# Fitting a minibinder to a bacterial thioesterase domain

The surface covered by this binder ran from an exposed strand, across a helix rich in nonpolar side chains, to the neighboring loops. It belonged to a bacterial thioesterase domain-containing protein. All structures and binding outcomes here were computational estimates, and none was measured.

The target sequence: MAGYDFKVTACAPGECELRVPFKPELERPGGIVSGMTIMGAADVAMWLAIMTLRGMEEHWVTSDMKTAFLRAGIGEPLLCKARVLRMGRRSAYGSVETFGQAGSLLAHHVVSYARASEPASRAAPPGAPQ

The starting binder, a helical protein of 66 residues: GPRRLTAAERARFVREHPHEYARRLLELIQRVSEEFGARGGEVTLATLIENLYAAGRRLQIEIAAQ

Predicted complex (target, then binder):
């Protein structure tokens, strides 16, 4: 998702909504929003949904994503609605719905995450007690 | 000023006050996005993730100050 000016519009426990603007330089022929953009936005939305449940100190990484592309997005922003369906100690599973501007469902995703054994950030304060 | 929470205390706050934590997380994300916008910068995925991880400790300290 490098280069996107996205906006998080909602968070609740296990849920996140993410809006991604349309950027013409990333379009496919005919103004079709790429599958990479759709999957990348869904991945970010789900990651944030996990953060609402686990905080910011644990590192969670995508282990699997299946996307059904249901309708082309044409010259329009995306709205991703992510929901955690199962949160375990070392794994998480959820779904994301990706909508176009008129509210059409463009894609549906099921996503799995795994917890890394170490904190994600190398910017953790040096010498700080844990 | 508020005392610093341990990692266990921060994790406990997230579990026990999930709606309050989610609300504060949203506010943090929006504040970070506004700061980048005011400076004319773009909020990319990489920079958002880095800023959220760097700010996450501060968020949990702010929650403990209640």
């Amino acid at each position: 998702m490098a280069g996107y000016d996205f906006k998080v519009t909602a968070c609740a426990p296990g849920e996140c909504e993410l809006r991604v603007p349309f950027k013409p330089e990333l379009e496919r022929p005919g103004g079709i929003v790429s599958g990479m953009t759709i999957m990348g936005a869904a991945d970010v939305a789900m990651w944030l949904a996990i953060m609402t449940l686990r905080g910011m100190e644990e590192h969670w990484v995508t282990s699997d994503m299946k996307t059904a592309f249901l309708r082309a997005g044409i010259g329009e922003p995306l709205l991703c609605k992510a929901r955690v369906l199962r949160m375990g100690r070392r794994s998480a599973y959820g779904s994301v719905e990706t909508f176009g501007q008129a509210g059409s469902l463009l894609a549906h995703h099921v996503v799995s995450y795994a917890r890394a054994s170490e904190p994600a950030s190398r910017a953790a304060p040096p010498g700080a007690p844990q | 000023g508020p005392r610093r929470l341990t990692a266990a205390e921060r994790a406990r706050f997230v579990r026990e006050h999930p709606h309050e934590y989610a609300r504060r997380l949203l506010e943090l994300i929006q504040r970070v996005s506004e700061e980048f916008g005011a400076r004319g910068g773009e909020v990319t995925l990489a920079t958002l993730i880095e800023n959220l991880y760097a700010a996450g400790r501060r968020l949990q300290i702010e929650i403990a100050a209640q």

Each candidate was made from the working design, meaning the best so far, and compared with it. Swaps were carried forward only where stated.

## The binder's second helix

The first candidate changed binder Pro18 to Phe and Leu25 to Trp. The proline had rested on target Pro13, and the leucine against target Met51, Thr52 and Met56. The pair was predicted to be damaging. No reliable bound arrangement emerged, perhaps because of the added bulk, though neither swap could be blamed alone.

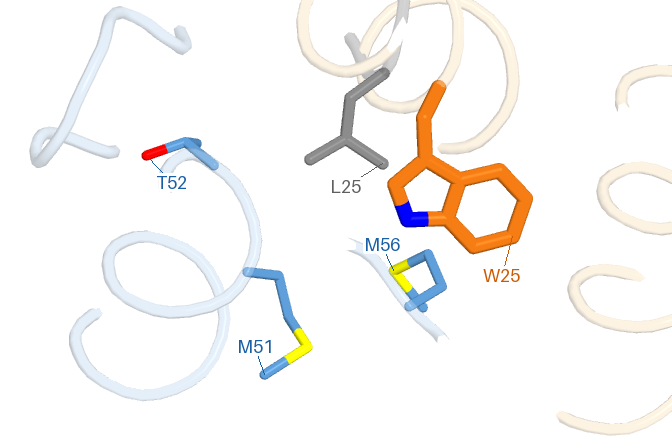
Leu25 to Trp is laid onto the earlier pose near target Met51, Thr52 and Met56, with the old side chain gray, the new one orange and target residues blue. Throughout, dashed lines are the polar contacts of just the one model drawn; some don't hold up in repeat predictions, and the text doesn't count them.

Next came binder Ala22 to Glu, where the alanine had touched target Cys11 and Ala12. This was predicted to be damaging, and the binder could not be placed with confidence. A spot that suited a methyl group may have had little room for a long, charged side chain.

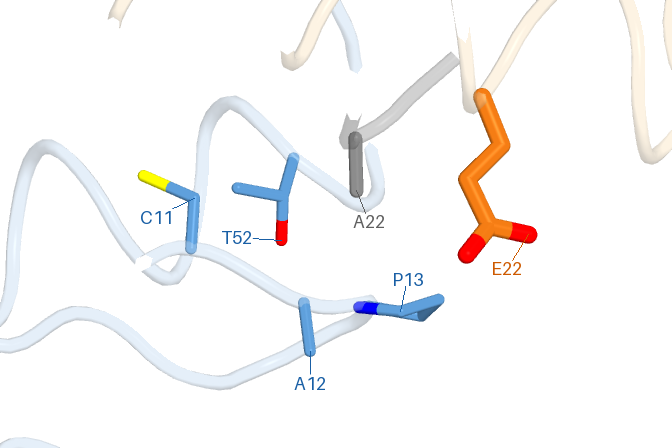
Ala22 to Glu is shown with target Cys11, Ala12, Pro13 and Thr52.

Binder Tyr21 to Gln replaced a ring that lay against target Thr52 and Gly55. The prediction marked it as damaging. The pose became uncertain, plausibly because a flexible amide could not supply the ring's broad packing surface.

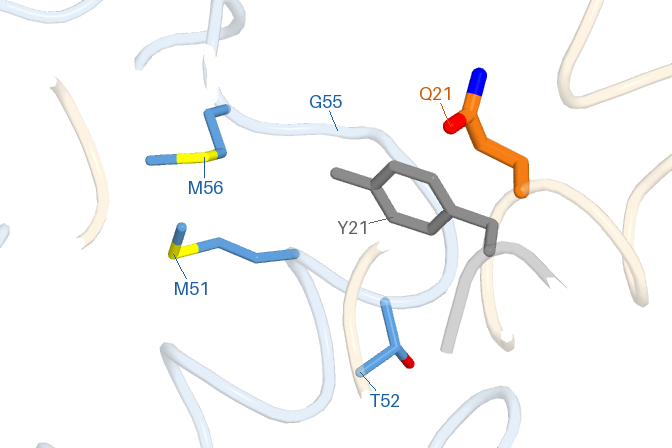
Tyr21 to Gln appears beside target Met51, Thr52, Gly55 and Met56.

Binder Leu25 to Pro revisited the contact with target Met51, Thr52 and Met56. It was predicted to be damaging and gave no dependable complex. Proline lacks a backbone amide hydrogen and probably disturbed the helix, besides giving up leucine's reach.

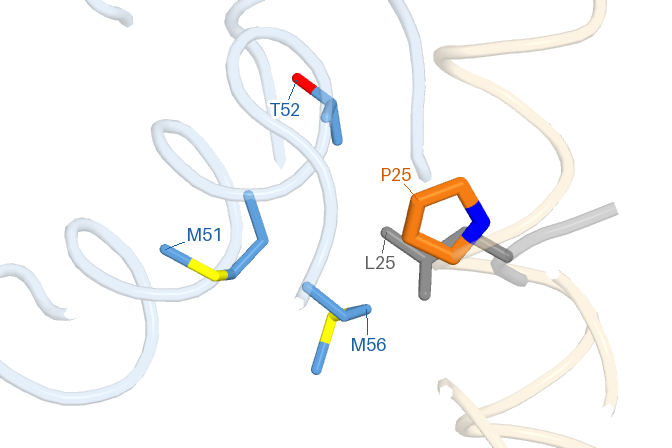
Leu25 to Pro is laid onto the earlier pose near target Met51, Thr52 and Met56.

Binder Tyr21 to Ser put a small residue in place of the ring over target Thr52 and Gly55. The predicted effect was damaging, with the binder's position left unresolved. Together with the glutamine result, this suggested that a polar group could not stand in for the ring.

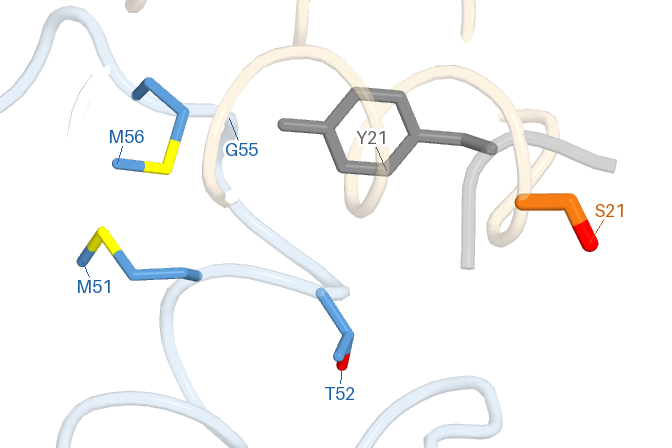
Tyr21 to Ser is overlaid on the earlier pose by target Thr52 and Gly55.

Farther along the helix, binder Gly37 to Arg altered a position with no lasting target contact. This was predicted to be strongly advantageous, and the candidate became the working design. The arginine lay against target Asp5, formed a salt bridge with it and hydrogen-bonded to the backbone of target Phe6. Its length and positive charge probably anchored this end of the helix.

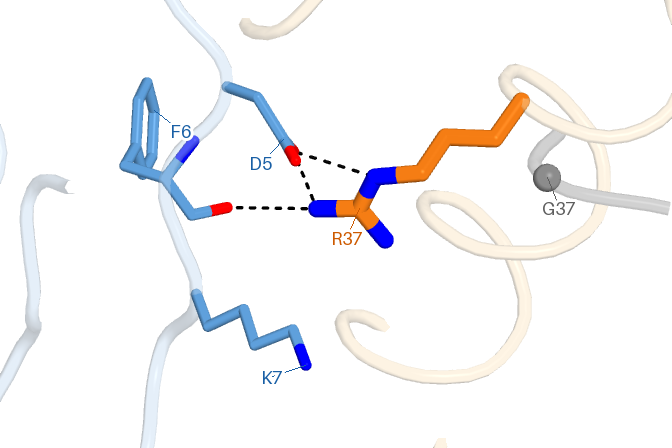
Gly37 to Arg is shown with target Asp5, Phe6 and Lys7.

Binder Pro18 to Lys returned to the residue resting on target Pro13. It was predicted to be severely damaging, and no trustworthy pose remained. Both candidates lacking this proline had lost ground, so its compact, rigid ring may have shaped the start of the helix as well as providing contact.

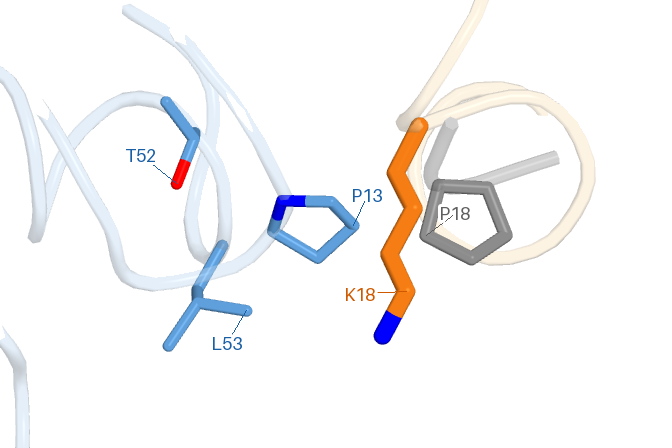
Pro18 to Lys is laid onto the earlier pose near target Pro13, Thr52 and Leu53.

## The binder's third helix

Binder Leu52 to Glu introduced an acid where leucine had met target Trp47. The swap was predicted to be damaging. Glutamate still touched the tryptophan, and binder Leu59 gained contact with target Met56, but holding a charge against this nonpolar patch was probably costly.

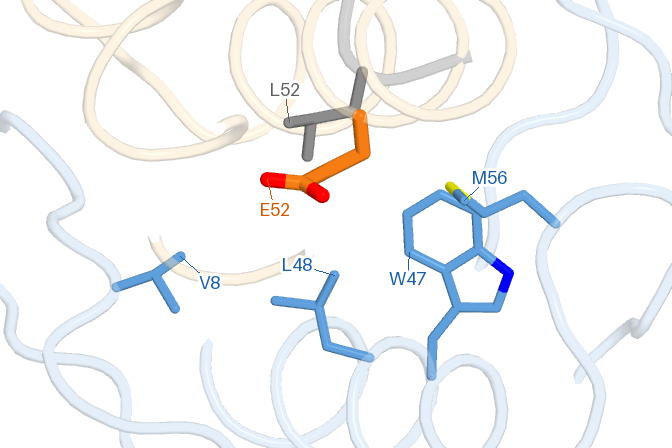
Leu52 to Glu appears among target Val8, Trp47, Leu48 and Met56.

Binder Gln60 to Asp replaced a hydrogen-bond partner of target Glu57. The prediction was strongly advantageous, and Asp60 joined Arg37 in the working design. The local contact did not explain this, since the aspartate sat near the like charge of Glu57. Elsewhere, binder Leu28 and Leu52 gained packing with target Met56, and binder Ile49 with target Val44, while binder Arg10 lost its packing against Glu57. A shift in how the helices sat may have outweighed the repulsion.

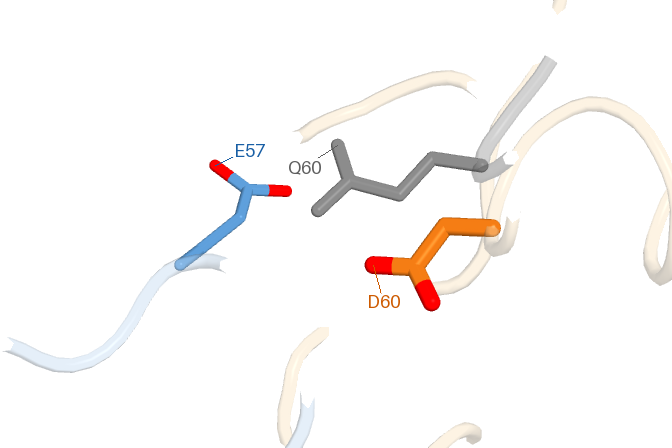
Gln60 to Asp is shown beside target Glu57.

Binder Ala54 to Glu involved a residue with no consistent partner on the target. It was predicted to be neutral and was not kept. The glutamate found no partner either, which probably explained the tolerance, although several contacts shifted elsewhere.

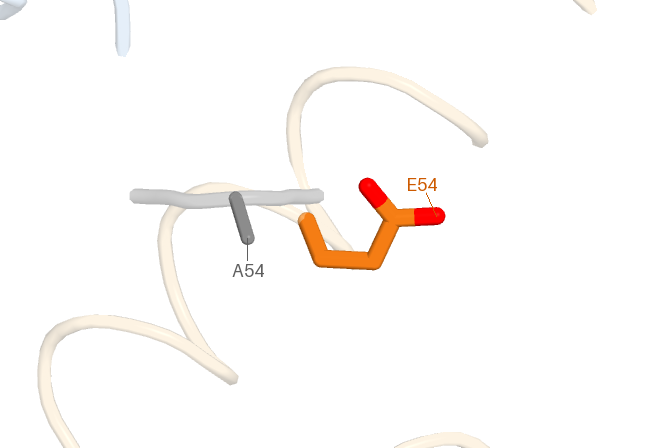
Ala54 to Glu is shown with the old binder laid onto the new pose and no target residue close enough to draw.

## In and around the binder's connecting loop

Binder Arg37 to Glu reversed the charge of a residue that had bridged to target Asp5, bonded to the Phe6 backbone and touched Lys7. The reversal was predicted to be damaging. Two acids now sat close together, Glu37 and target Asp5, supporting the inference that this site favored a positive partner.

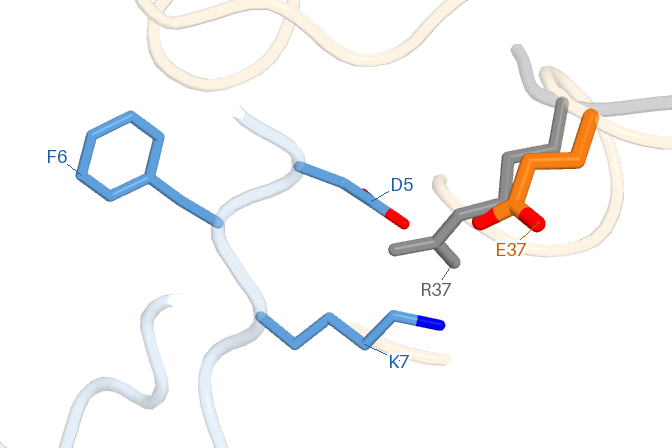
Arg37 to Glu appears with target Asp5, Phe6 and Lys7.

In the loop itself, binder Thr44 to Trp enlarged a residue that had touched target Gly3. The predicted effect was severely damaging. Tryptophan made no stable contact, and the salt bridge from binder Glu42 to target Lys23 disappeared, as did the backbone hydrogen bond between binder Val43 and target Phe6. The large ring may have pushed the loop out of position.

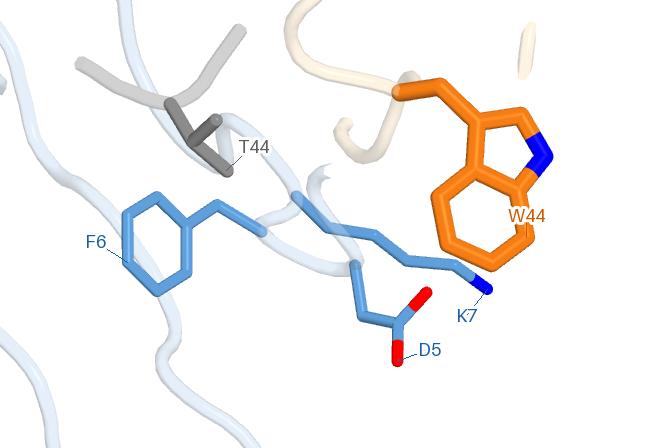
Thr44 to Trp is shown near target Asp5, Phe6 and Lys7, with the old binder laid onto the new pose.

Another candidate combined binder Glu42 to Arg with Val43 to Tyr. The glutamate had paired with target Lys23, and the valine's backbone had hydrogen-bonded to target Asp5 and Phe6. Together they were predicted to be damaging. Arg42 found no steady partner, while Tyr43 lay against Asp5 and Phe6 without those bonds. The new packing apparently did not repay the lost polar contacts, though the two swaps' effects could not be separated.

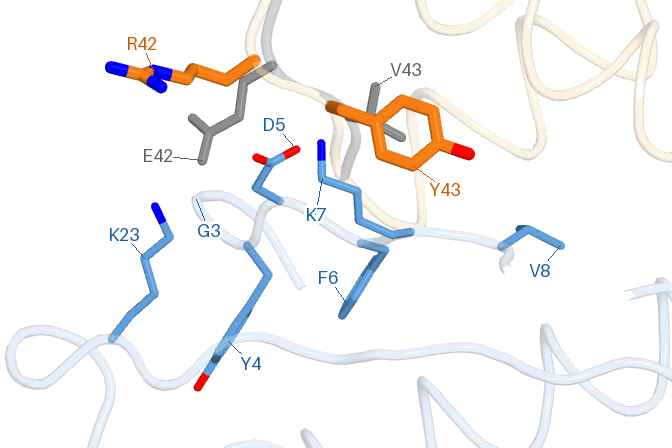
Glu42 to Arg and Val43 to Tyr appear with target residues including Asp5, Phe6 and Lys23.

Just past the loop, binder Leu45 to Lys changed a side chain nestled against target Phe6, Gly40, Ala41 and Val44. It was predicted to be tolerated, leaving the working design unchanged. Lysine kept most of that packing and added a salt bridge to target Asp43, which may have offset the cost of bringing in a charge.

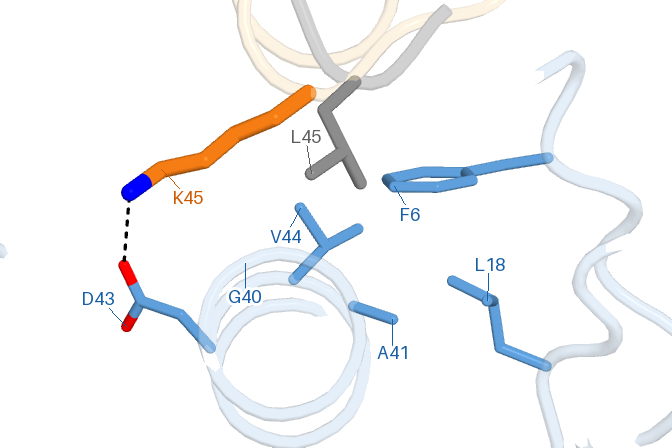
Leu45 to Lys is shown with target Phe6, Gly40, Ala41, Asp43 and Val44.

## Across the paired helices

Binder Ile29 to Trp enlarged a residue that had leaned on target Val8. This was predicted to be severely damaging. No convincing complex formed in the model, suggesting that the space beside the target strand could not hold an indole ring.

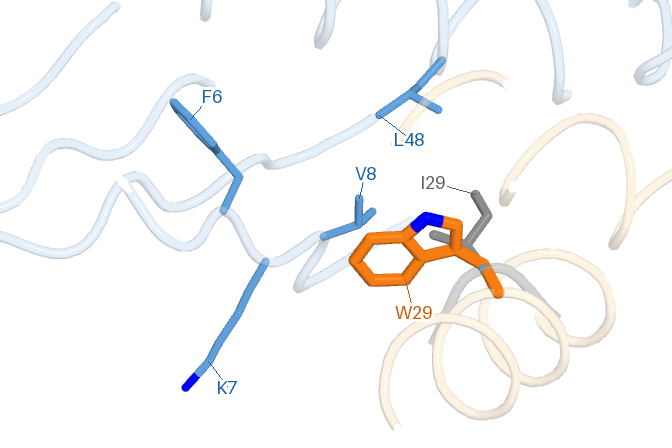
Ile29 to Trp is laid onto the earlier pose near target Phe6, Lys7, Val8 and Leu48.

Binder Arg57 to Leu replaced a salt-bridge partner of target Glu57. The prediction was severely damaging. Leucine made no lasting target contact, and binder Leu45 and Ile49 lost some packing against the target helix. The charge pair may have helped seat the whole third helix.

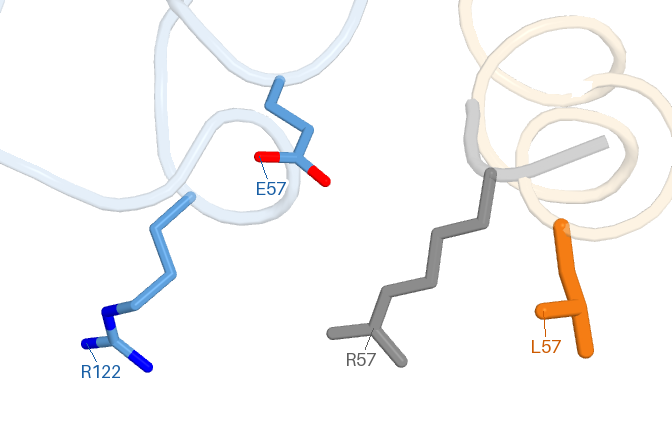
Arg57 to Leu appears with target Glu57 and Arg122.

Binder Leu26 to Lys came together with Leu52 to Ala. Leu26 had stretched along target Val8 through Cys11, while Leu52 had touched target Trp47 and Met56. The combination was predicted to be advantageous, and both swaps entered the working design. Lys26 retained target Ala10 and Cys11, Ala52 retained Trp47, and binder Leu48 gained contact with target Val8. Lysine may have suited a partly exposed edge, and alanine, unlike the earlier glutamate, brought no charge to Trp47. Still, the contacts gave no clear explanation, and neither swap could be credited alone.

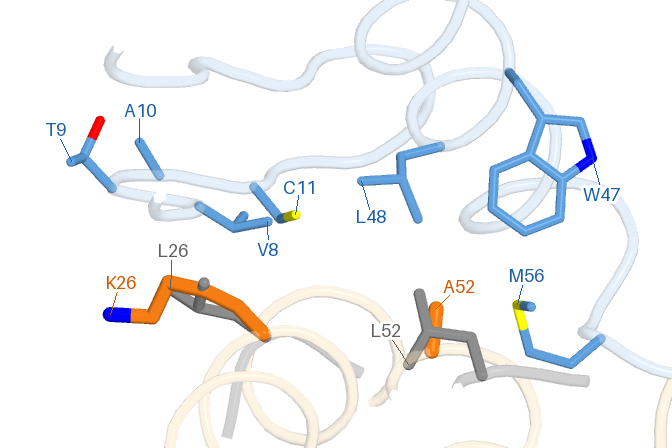
Leu26 to Lys and Leu52 to Ala are shown with target Val8 through Cys11, Trp47 and Met56.

Binder His19 to Ile changed another neighbor of target Pro13. It was predicted to be tolerated, with no clear gain, and was not carried forward. Isoleucine touched the same proline, so this contact apparently did not require histidine's ring.

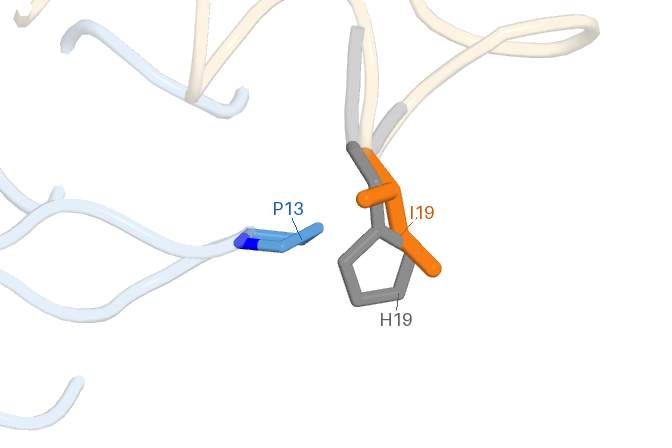
His19 to Ile appears beside target Pro13.

## The whole interface

The best design carried Leu26 to Lys, Gly37 to Arg, Leu52 to Ala and Gln60 to Asp. It ranked far above the start, with a confidently predicted interface.

Its sequence: GPRRLTAAERARFVREHPHEYARRLKELIQRVSEEFRARGGEVTLATLIENAYAAGRRLDIEIAAQ

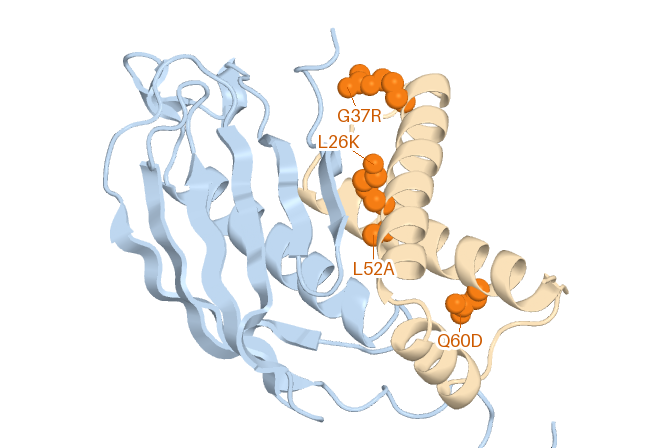
The final complex shows the target in pale blue and the binder in pale orange, with side chains that differ from the start as orange spheres.

The predictions favored a closely fitted second helix: binder Pro18 against target Pro13, an aromatic ring at position 21 over target Thr52 and Gly55, a small residue at 22, and aliphatic side chains at 25 and 29. On the third helix, binder Leu45, Ile49, an uncharged residue at 52 and Tyr53 covered the patch around target Val44 and Trp47.

Around that core, they favored a long, positive side chain at binder position 37 for target Asp5, and a loop that preserved both the acid facing target Lys23 and the backbone bond to target Phe6. Binder Arg57 was preferred over leucine, although its salt bridge was absent from the final model. Asp60 and the Lys26 and Ala52 pair were favored for less evident reasons, while binder positions 19, 45 and 54 accepted the alternatives tried.

The predictions argued against tryptophan at binder positions 29 and 44, proline at 25, acids at 22, 37 and 52, and giving up the rings of Pro18 and Tyr21.